# Side-chain swaps in a minibinder against nucleoid-associated protein FOJ82_15295

The target was the bacterial nucleoid-associated protein FOJ82_15295.

Target sequence: MFEGLDMNALMEQAQKLQADMLKAQQEQAAKTFEGDAGGGLVKVTVSGSGELTDVQIKPEACDPDDTETLAALIIAAFRTAKEQADDAMKAGMPDMPQMPGMPGAPGGIGF

Starting binder: SSPSIKEYAQILLDDLQALRKAGVSEKKIKRVLTFLTKPFEPEAAAGGESPDDIDILKKILDAAETKDVDTVEDILKSIINN

Backbone model:
């Protein structure tokens, strides 16, 4: 009669989705992503959770009378690494079932 | 343009686009492009560059100093695609 309303099956599916999401977040946090700017003058490393964990700067990028250029190169390198981390997070998300009444399907969860 | 000048223009374009996506001011973007282009000024050229490549480098430097970022982006894309 109400075969489409098996609450135990819905609960198990929701719990599995939650566990899959937690596992995906843990696996993502363990990854690292590199970005560079200025043709290699600045390289940054970003964790899968979005943390900046390393910055490597070549001496050629350093001018004591122009610190703004180096700062902008770091921003550019970070933007590149962060985009890679965001893309990896999106690709690692579990598939979400299409169910009536659930919040919308996953679409571009960005950090 | 030669393959090396196209690769160089791609480096500049990648940096420009990353800075735009990050919301960096036009003034700072142009400062970065000028810094990256300055070693290729005619007085600093090491040789091996063709006259056409030198003219392209001068065009990039002039645009970075005098044009808006949209114009610089268009110039870089034109160099890459020719």
């Amino acid at each position: 009669m109400f075969e489409g309303l098996d609450m135990n099956a819905l609960m198990e599916q929701a719990q599995k989705l939650q566990a899959d999401m937690l596992k995906a977040q843990q696996e993502q946090a363990a990854k690292t992503f590199e970005g560079d700017a200025g043709g290699g003058l600045v390289k940054v490393t970003v964790s899968g959770s979005g943390e900046l964990t390393d910055v490597q700067i070549k001496p050629e990028a350093c001018d004591p009378d122009d610190t703004e250029t180096l700062a902008a190169l770091i921003i550019a390198a970070f933007r590149t690494a962060k985009e890679q981390a965001d893309d990896a997070m999106k690709a690692g998300m579990p598939d979400m079932p299409q169910m009536p009444g659930m919040p919308g399907a996953p679409g571009g969860i960005g950090f | 343009s030669s393959p090396s000048i196209k690769e160089y223009a791609q480096i500049l374009l990648d940096d420009l686009q990353a800075l735009r996506k990050a919301g960096v001011s036009e003034k700072k973007i142009k400062r970065v492009l000028t810094f990256l282009t300055k070693p290729f000024e005619p007085e600093a050229a090491a040789g091996g560059e063709s006259p056409d490549d030198i003219d392209i480098l001068k065009k990039i430097l002039d645009a970075a100093e005098t044009k808006d970022v949209d114009t610089v982006e268009d110039i870089l894309k034109s160099i890459i695609n020719n």

Every structure and binding outcome here came from computation, not experiment.

## Mutant 1: R31N + V32F

Relative to the running best, still the starting design, R31N + V32F made a far poorer predicted binder. In the binder's second helix, Arg31 had formed salt bridges with target Asp66 and Glu68, while Val32 lay against target Thr69 and Leu73. The mutant could not be placed reliably on the target. Asparagine lacks the charge for those bridges and phenylalanine may have crowded the site, so either swap could have been responsible.

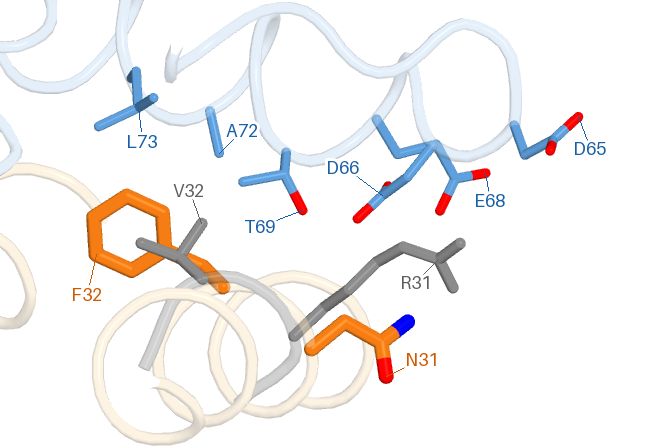
R31N + V32F near target Asp66, Glu68, Thr69 and Leu73, with old side chains gray, new ones orange and target residues blue. These views use one predicted model apiece and draw its polar contacts as dashes; the text counts only contacts that most of the models share.

## Mutant 2: I11N + K21H + L36I

Following I11N + K21H + L36I, the modelled complex was less stable. In the binder's first helix, Ile11 had covered target Gly38 and Gly39, which the polar Asn11 no longer reached steadily. His21 kept Lys21's contact with target Arg79 but lost its salt bridge to Glu83, and binder Leu19 slipped off target Ile75. In the second helix, Ile36 retained target Gly38 and added Leu73, apparently too little to compensate.

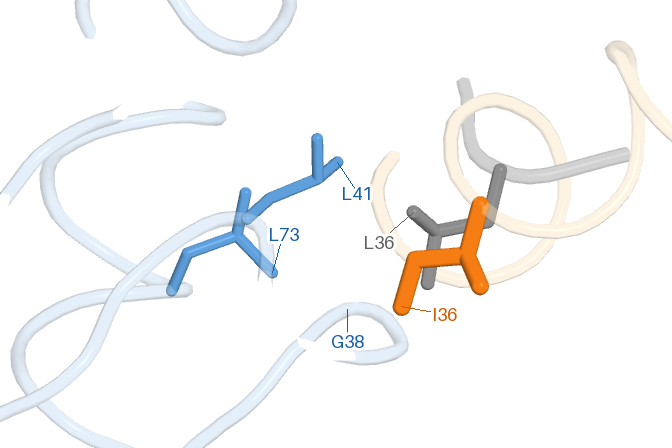
L36I beside target Gly38, Leu41 and Leu73.

## Mutant 3: D15N + L19I + F35R

For D15N + L19I + F35R, the predicted consequence for complex formation was a large loss. Binder Asp15 had hydrogen-bonded to the backbone of target Gly38, Leu19 had nestled against target Ala72, Ile75 and Ala76, and Phe35 had rested on target Ala61 and Thr69. No dependable arrangement emerged for the mutant. Neutralizing the aspartate, reshaping the leucine and trading a ring for a charge were all plausible causes.

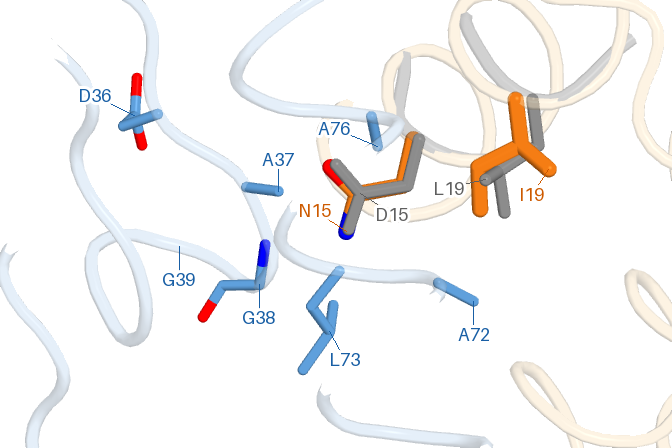
D15N + L19I laid onto the earlier design's pose, near target Ala37, Gly38, Ala72 and Ala76.

## Mutant 4: A18K + K21V + L36V

A18K + K21V + L36V was predicted to bind much more loosely than the running best. Binder Ala18 had sat against target Ala76 and Arg79, where a lysine would bring both bulk and a like charge. Val21 could not replace the salt bridge to target Glu83, and Val36 offered less reach toward target Gly38. These remained inferences, since the mutant's position on the target was uncertain.

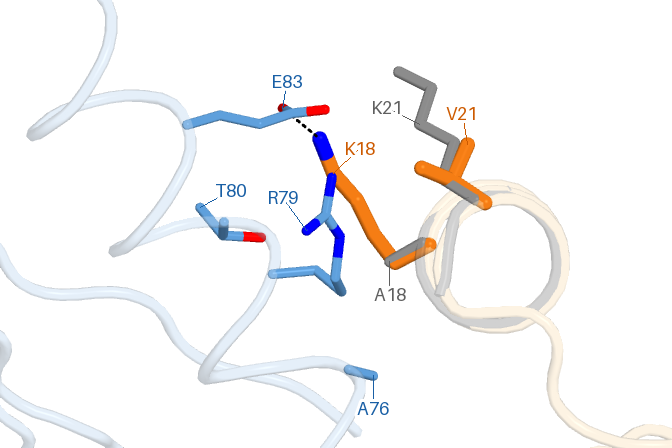
A18K + K21V facing target Ala76, Arg79 and Glu83.

## Mutant 5: D15E + K21Q + V24E

Compared with the running best, D15E + K21Q + V24E gave a much weaker binder in the prediction. Binder Val24, in the loop after the first helix, had touched target Ile75, a hydrophobic partner ill-suited to glutamate. Glu15 lengthened the side chain that had met the target's Gly38 backbone, and Gln21 removed the charge facing target Glu83. Without a trustworthy model of the complex, these effects could not be separated.

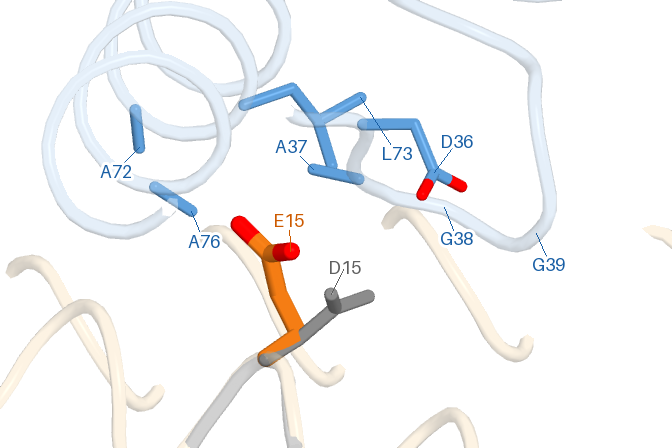
D15E superimposed on the earlier design's pose, beside target Ala37, Gly38 and Gly39.

## Mutant 6: L19V + F35Q + L36N

After L19V + F35Q + L36N, the computed complex was far less stable. Binder Leu19, which had spanned target Ala72, Ile75 and Ala76, was shortened, while Phe35 and Leu36 became polar amides. The mutant found no convincing fit, possibly because both binder helices gave up hydrophobic surface together.

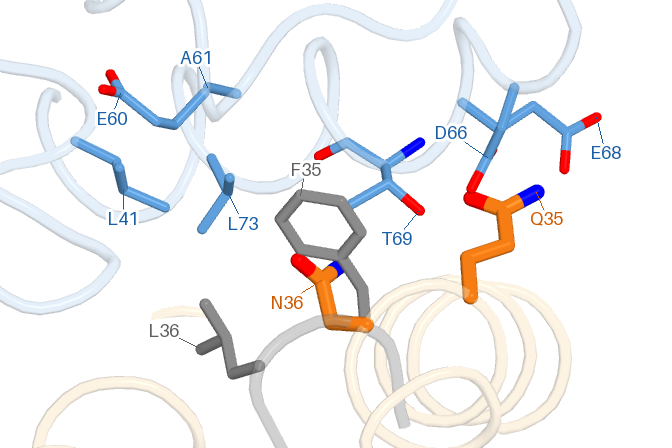
F35Q + L36N placed on the earlier design's pose, near target Leu41, Ala61, Thr69 and Leu73.

## Mutant 7: I11M + F35H + L36N

The expected effect of I11M + F35H + L36N on complex formation was a heavy loss. Binder Ile11 and Leu36 had both leaned on target Gly38, and Phe35 on target Ala61 and Thr69. Methionine is more flexible than isoleucine, and histidine is smaller and more polar than phenylalanine. The binding mode was again unresolved. L36N also appeared in mutant 6, but never alone.

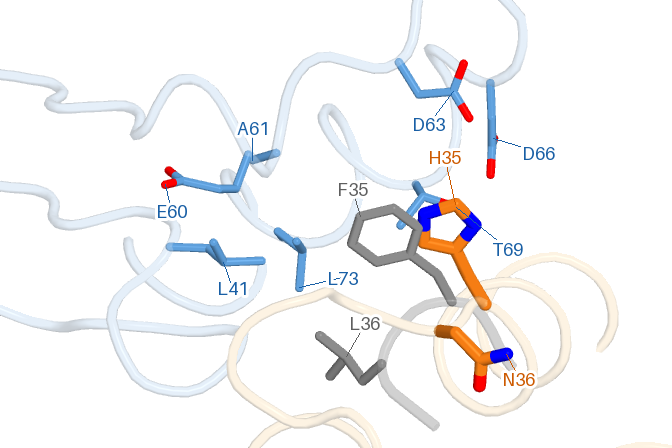
F35H + L36N near target Leu41, Ala61, Thr69 and Leu73.

## Mutant 8: A18V + R20K

With A18V + R20K, predicted binding was looser than in the running best. Binder Val18 still met target Ala76 and Arg79, and position 20 had no steady target contact with either residue. Binder Lys21 lost its packing against target Arg79 while Ala22 moved against it, and Arg31 lay closer along target Glu68. The extra bulk at position 18 may have nudged the first helix out of its preferred seat.

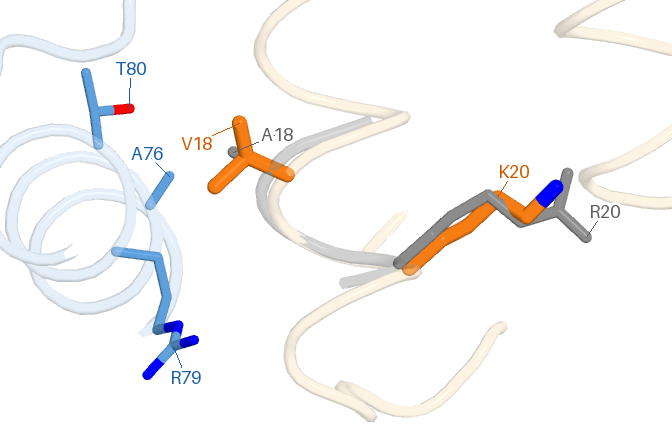
A18V + R20K with target Ala76, Arg79 and Thr80.

## Mutant 9: A18M + V32A + L36Q

Against the running best, A18M + V32A + L36Q made a far poorer modelled binder. Methionine put a long side chain where binder Ala18 had met target Ala76 and Arg79. Ala32 offered less surface to target Thr69 and Leu73, and Gln36 brought a polar group toward target Gly38. No reliable complex was obtained, so crowding and lost packing were both possible explanations.

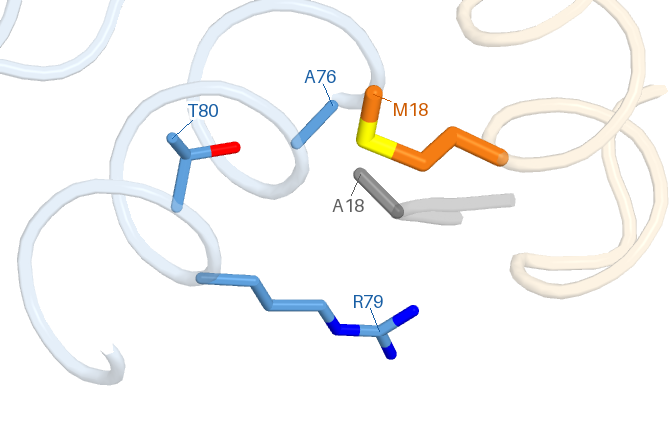
A18M opposite target Ala76, Arg79 and Thr80.

## Mutant 10: I11M + A22V + F35W

Following I11M + A22V + F35W, the predicted complex was much less stable. Binder Ala22 had only grazed target Ile75 and Arg79, whereas Ile11 had covered the target's Gly38 and Gly39, and Phe35 its Ala61 and Thr69. All the replacements were hydrophobic, yet the mutant could not be positioned with confidence. Shape therefore seemed to matter alongside hydrophobicity.

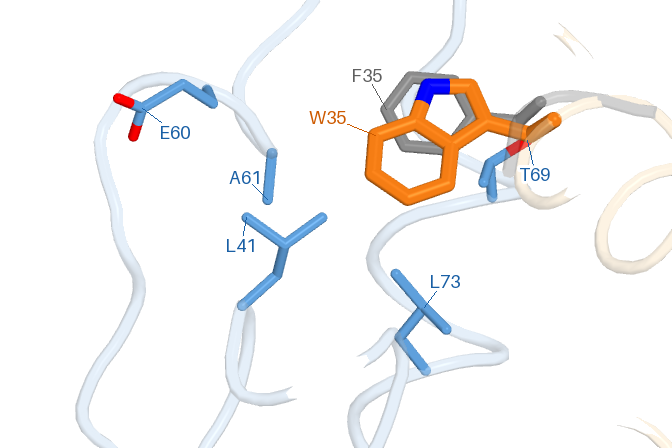
F35W amid target Leu41, Glu60, Ala61, Thr69 and Leu73.

## Mutant 11: V24A + F35D

For complex formation, V24A + F35D meant a predicted loss. Binder Ala24 no longer reached target Ile75. Asp35 exchanged the ring's packing for a hydrogen bond to target Thr69, but put its negative charge near target Asp66. Binder Lys28 gained contact with target Ala72. The hydrogen bond may help explain why this mutant fell less far than the others altered at position 35, although their companion swaps differed.

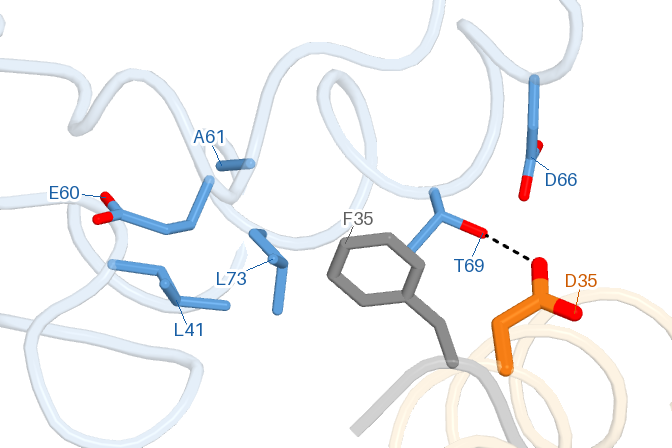
F35D near target Ala61, Asp66 and Thr69.

## Mutant 12: A22S + E41I + T71E

A22S + E41I + T71E was predicted to bind more tightly than the running best, and took its place. Where binder Ala22 had merely brushed the target, the hydroxyl of Ser22 hydrogen-bonded to target Arg79. Binder positions 41 and 71, in the second and fourth helices, had no steady target contact before or after. The serine was the most direct explanation, though it was not tested alone.

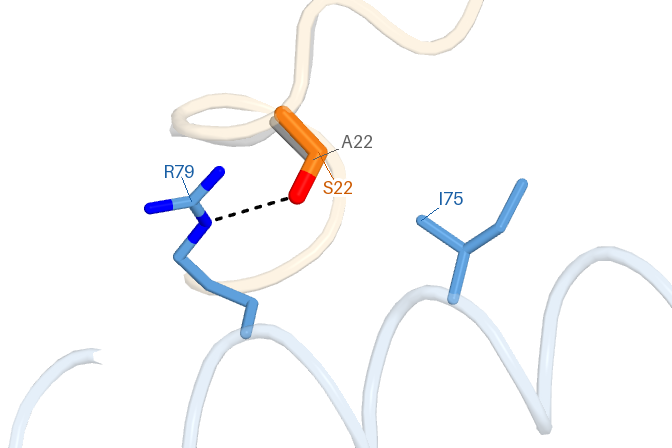
A22S beside target Ile75 and Arg79.

## Mutant 13: E49A + I79V

Relative to the new running best, E49A + I79V made a better predicted binder, and both swaps were carried forward. Neither binder position, 49 in a loop or 79 in the fourth helix, touched the target steadily in either version. Elsewhere, binder Ile11 regained contact with target Gly38, and Leu36 reached target Leu73. A subtle change in seating was possible, but the contacts did not show how these swaps would cause it.

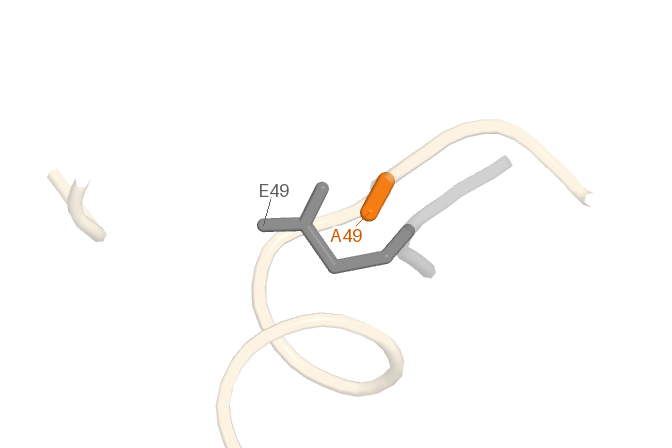
E49A, with no target residue close enough to be drawn.

## Mutant 14: K28T + G47A + D62E

After K28T + G47A + D62E, the modelled complex was about equally stable, and the running best stayed unchanged. Binder Lys28, in the second helix, had only skimmed target Glu68. Thr28 pressed against it and formed a hydrogen bond, and binder Arg31 also packed against it. However, binder Ile11 lost target Gly38 and Leu36 lost target Leu73, perhaps cancelling the benefit. Binder positions 47 and 62 remained without steady target contacts.

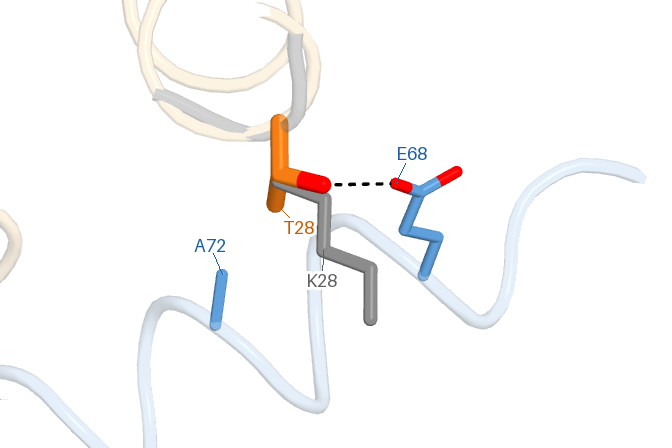
K28T next to target Glu68 and Ala72.

## Mutant 15: A18L + L36Y

The computed consequence of A18L + L36Y for complex formation was a large loss. Binder Ala18 had fitted against target Ala76 and Arg79, and Leu36 against target Gly38 and Leu73. Both replacements were bulkier, and no credible bound arrangement was found. Crowding at position 18 would fit every earlier swap there, but the tyrosine could also have contributed.

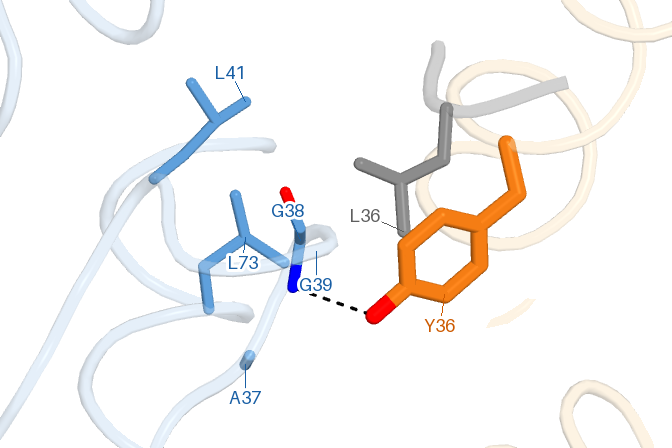
L36Y near target Gly38, Leu41 and Leu73.

## Mutant 16: E26D + K28T + P39H

With E26D + K28T + P39H, predicted binding was tighter than in the running best, and all three swaps were kept. Binder Pro39 had made no steady target contact, but His39 extended the second helix's footprint to target Leu41 and Glu60. Thr28 again hydrogen-bonded to target Glu68, with Arg31 packed alongside, while binder position 26 stayed off the interface. Since K28T had brought no net gain in mutant 14, the histidine was a likely contributor, though it was not isolated.

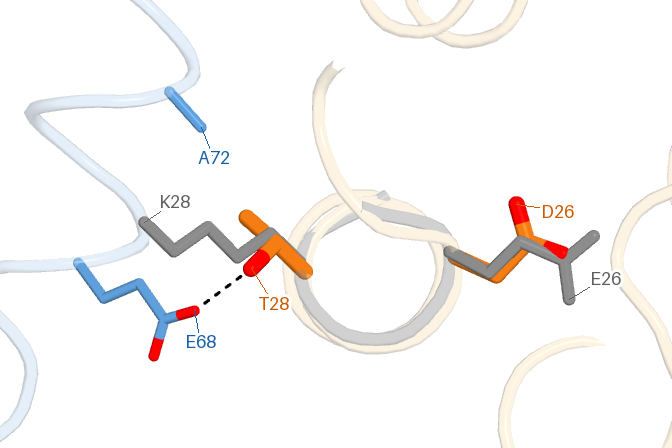
E26D + K28T with target Glu68 and Ala72.

## The resulting design

Mutant 16 was the overall best, carrying A22S + E26D + K28T + P39H + E41I + E49A + T71E + I79V. It was predicted to bind far better than the starting design, with a confidently modelled interface.

Final binder: SSPSIKEYAQILLDDLQALRKSGVSDKTIKRVLTFLTKHFIPEAAAGGASPDDIDILKKILDAAETKDVDEVEDILKSVINN

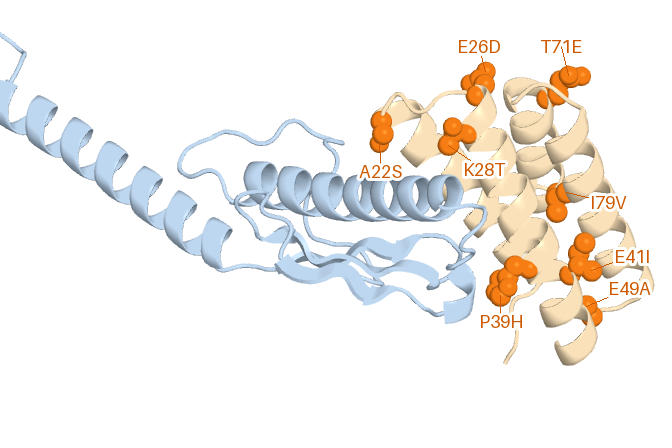
The whole final complex, with the target pale blue, the binder pale orange and side chains that differ from the start as orange spheres.

## What this target wants from a binder

The predictions favored a hydrophobic core carried by the binder's first two helices and their connecting loop. Binder Ile11 and Leu36 covered the target's glycine loop at Gly38, while Leu19, Val24, Val32 and Phe35 lay along target Ala61, Thr69, Ala72, Leu73, Ile75 and Ala76. Binder position 18 appeared to need a small side chain, since every replacement of alanine accompanied a loss.

Around that core, the models favored matched polar partners: binder Asp15 at the target's Gly38 backbone, and positive Lys21 and Arg31 facing target Glu83 and the Asp66/Glu68 pair, respectively. The better designs added small hydroxyl side chains at binder positions 22 and 28, facing target Arg79 and Glu68, and a histidine at 39 against target Leu41 and Glu60.

The predictions disfavored bulk at binder position 18, removal of the salt bridges, negative charge near target Asp66, and polar or reshaped side chains in the core. Because swaps always came in groups, these preferences were inferences. Every predicted gain left the original core and salt bridges intact and changed only the rim or positions away from the target.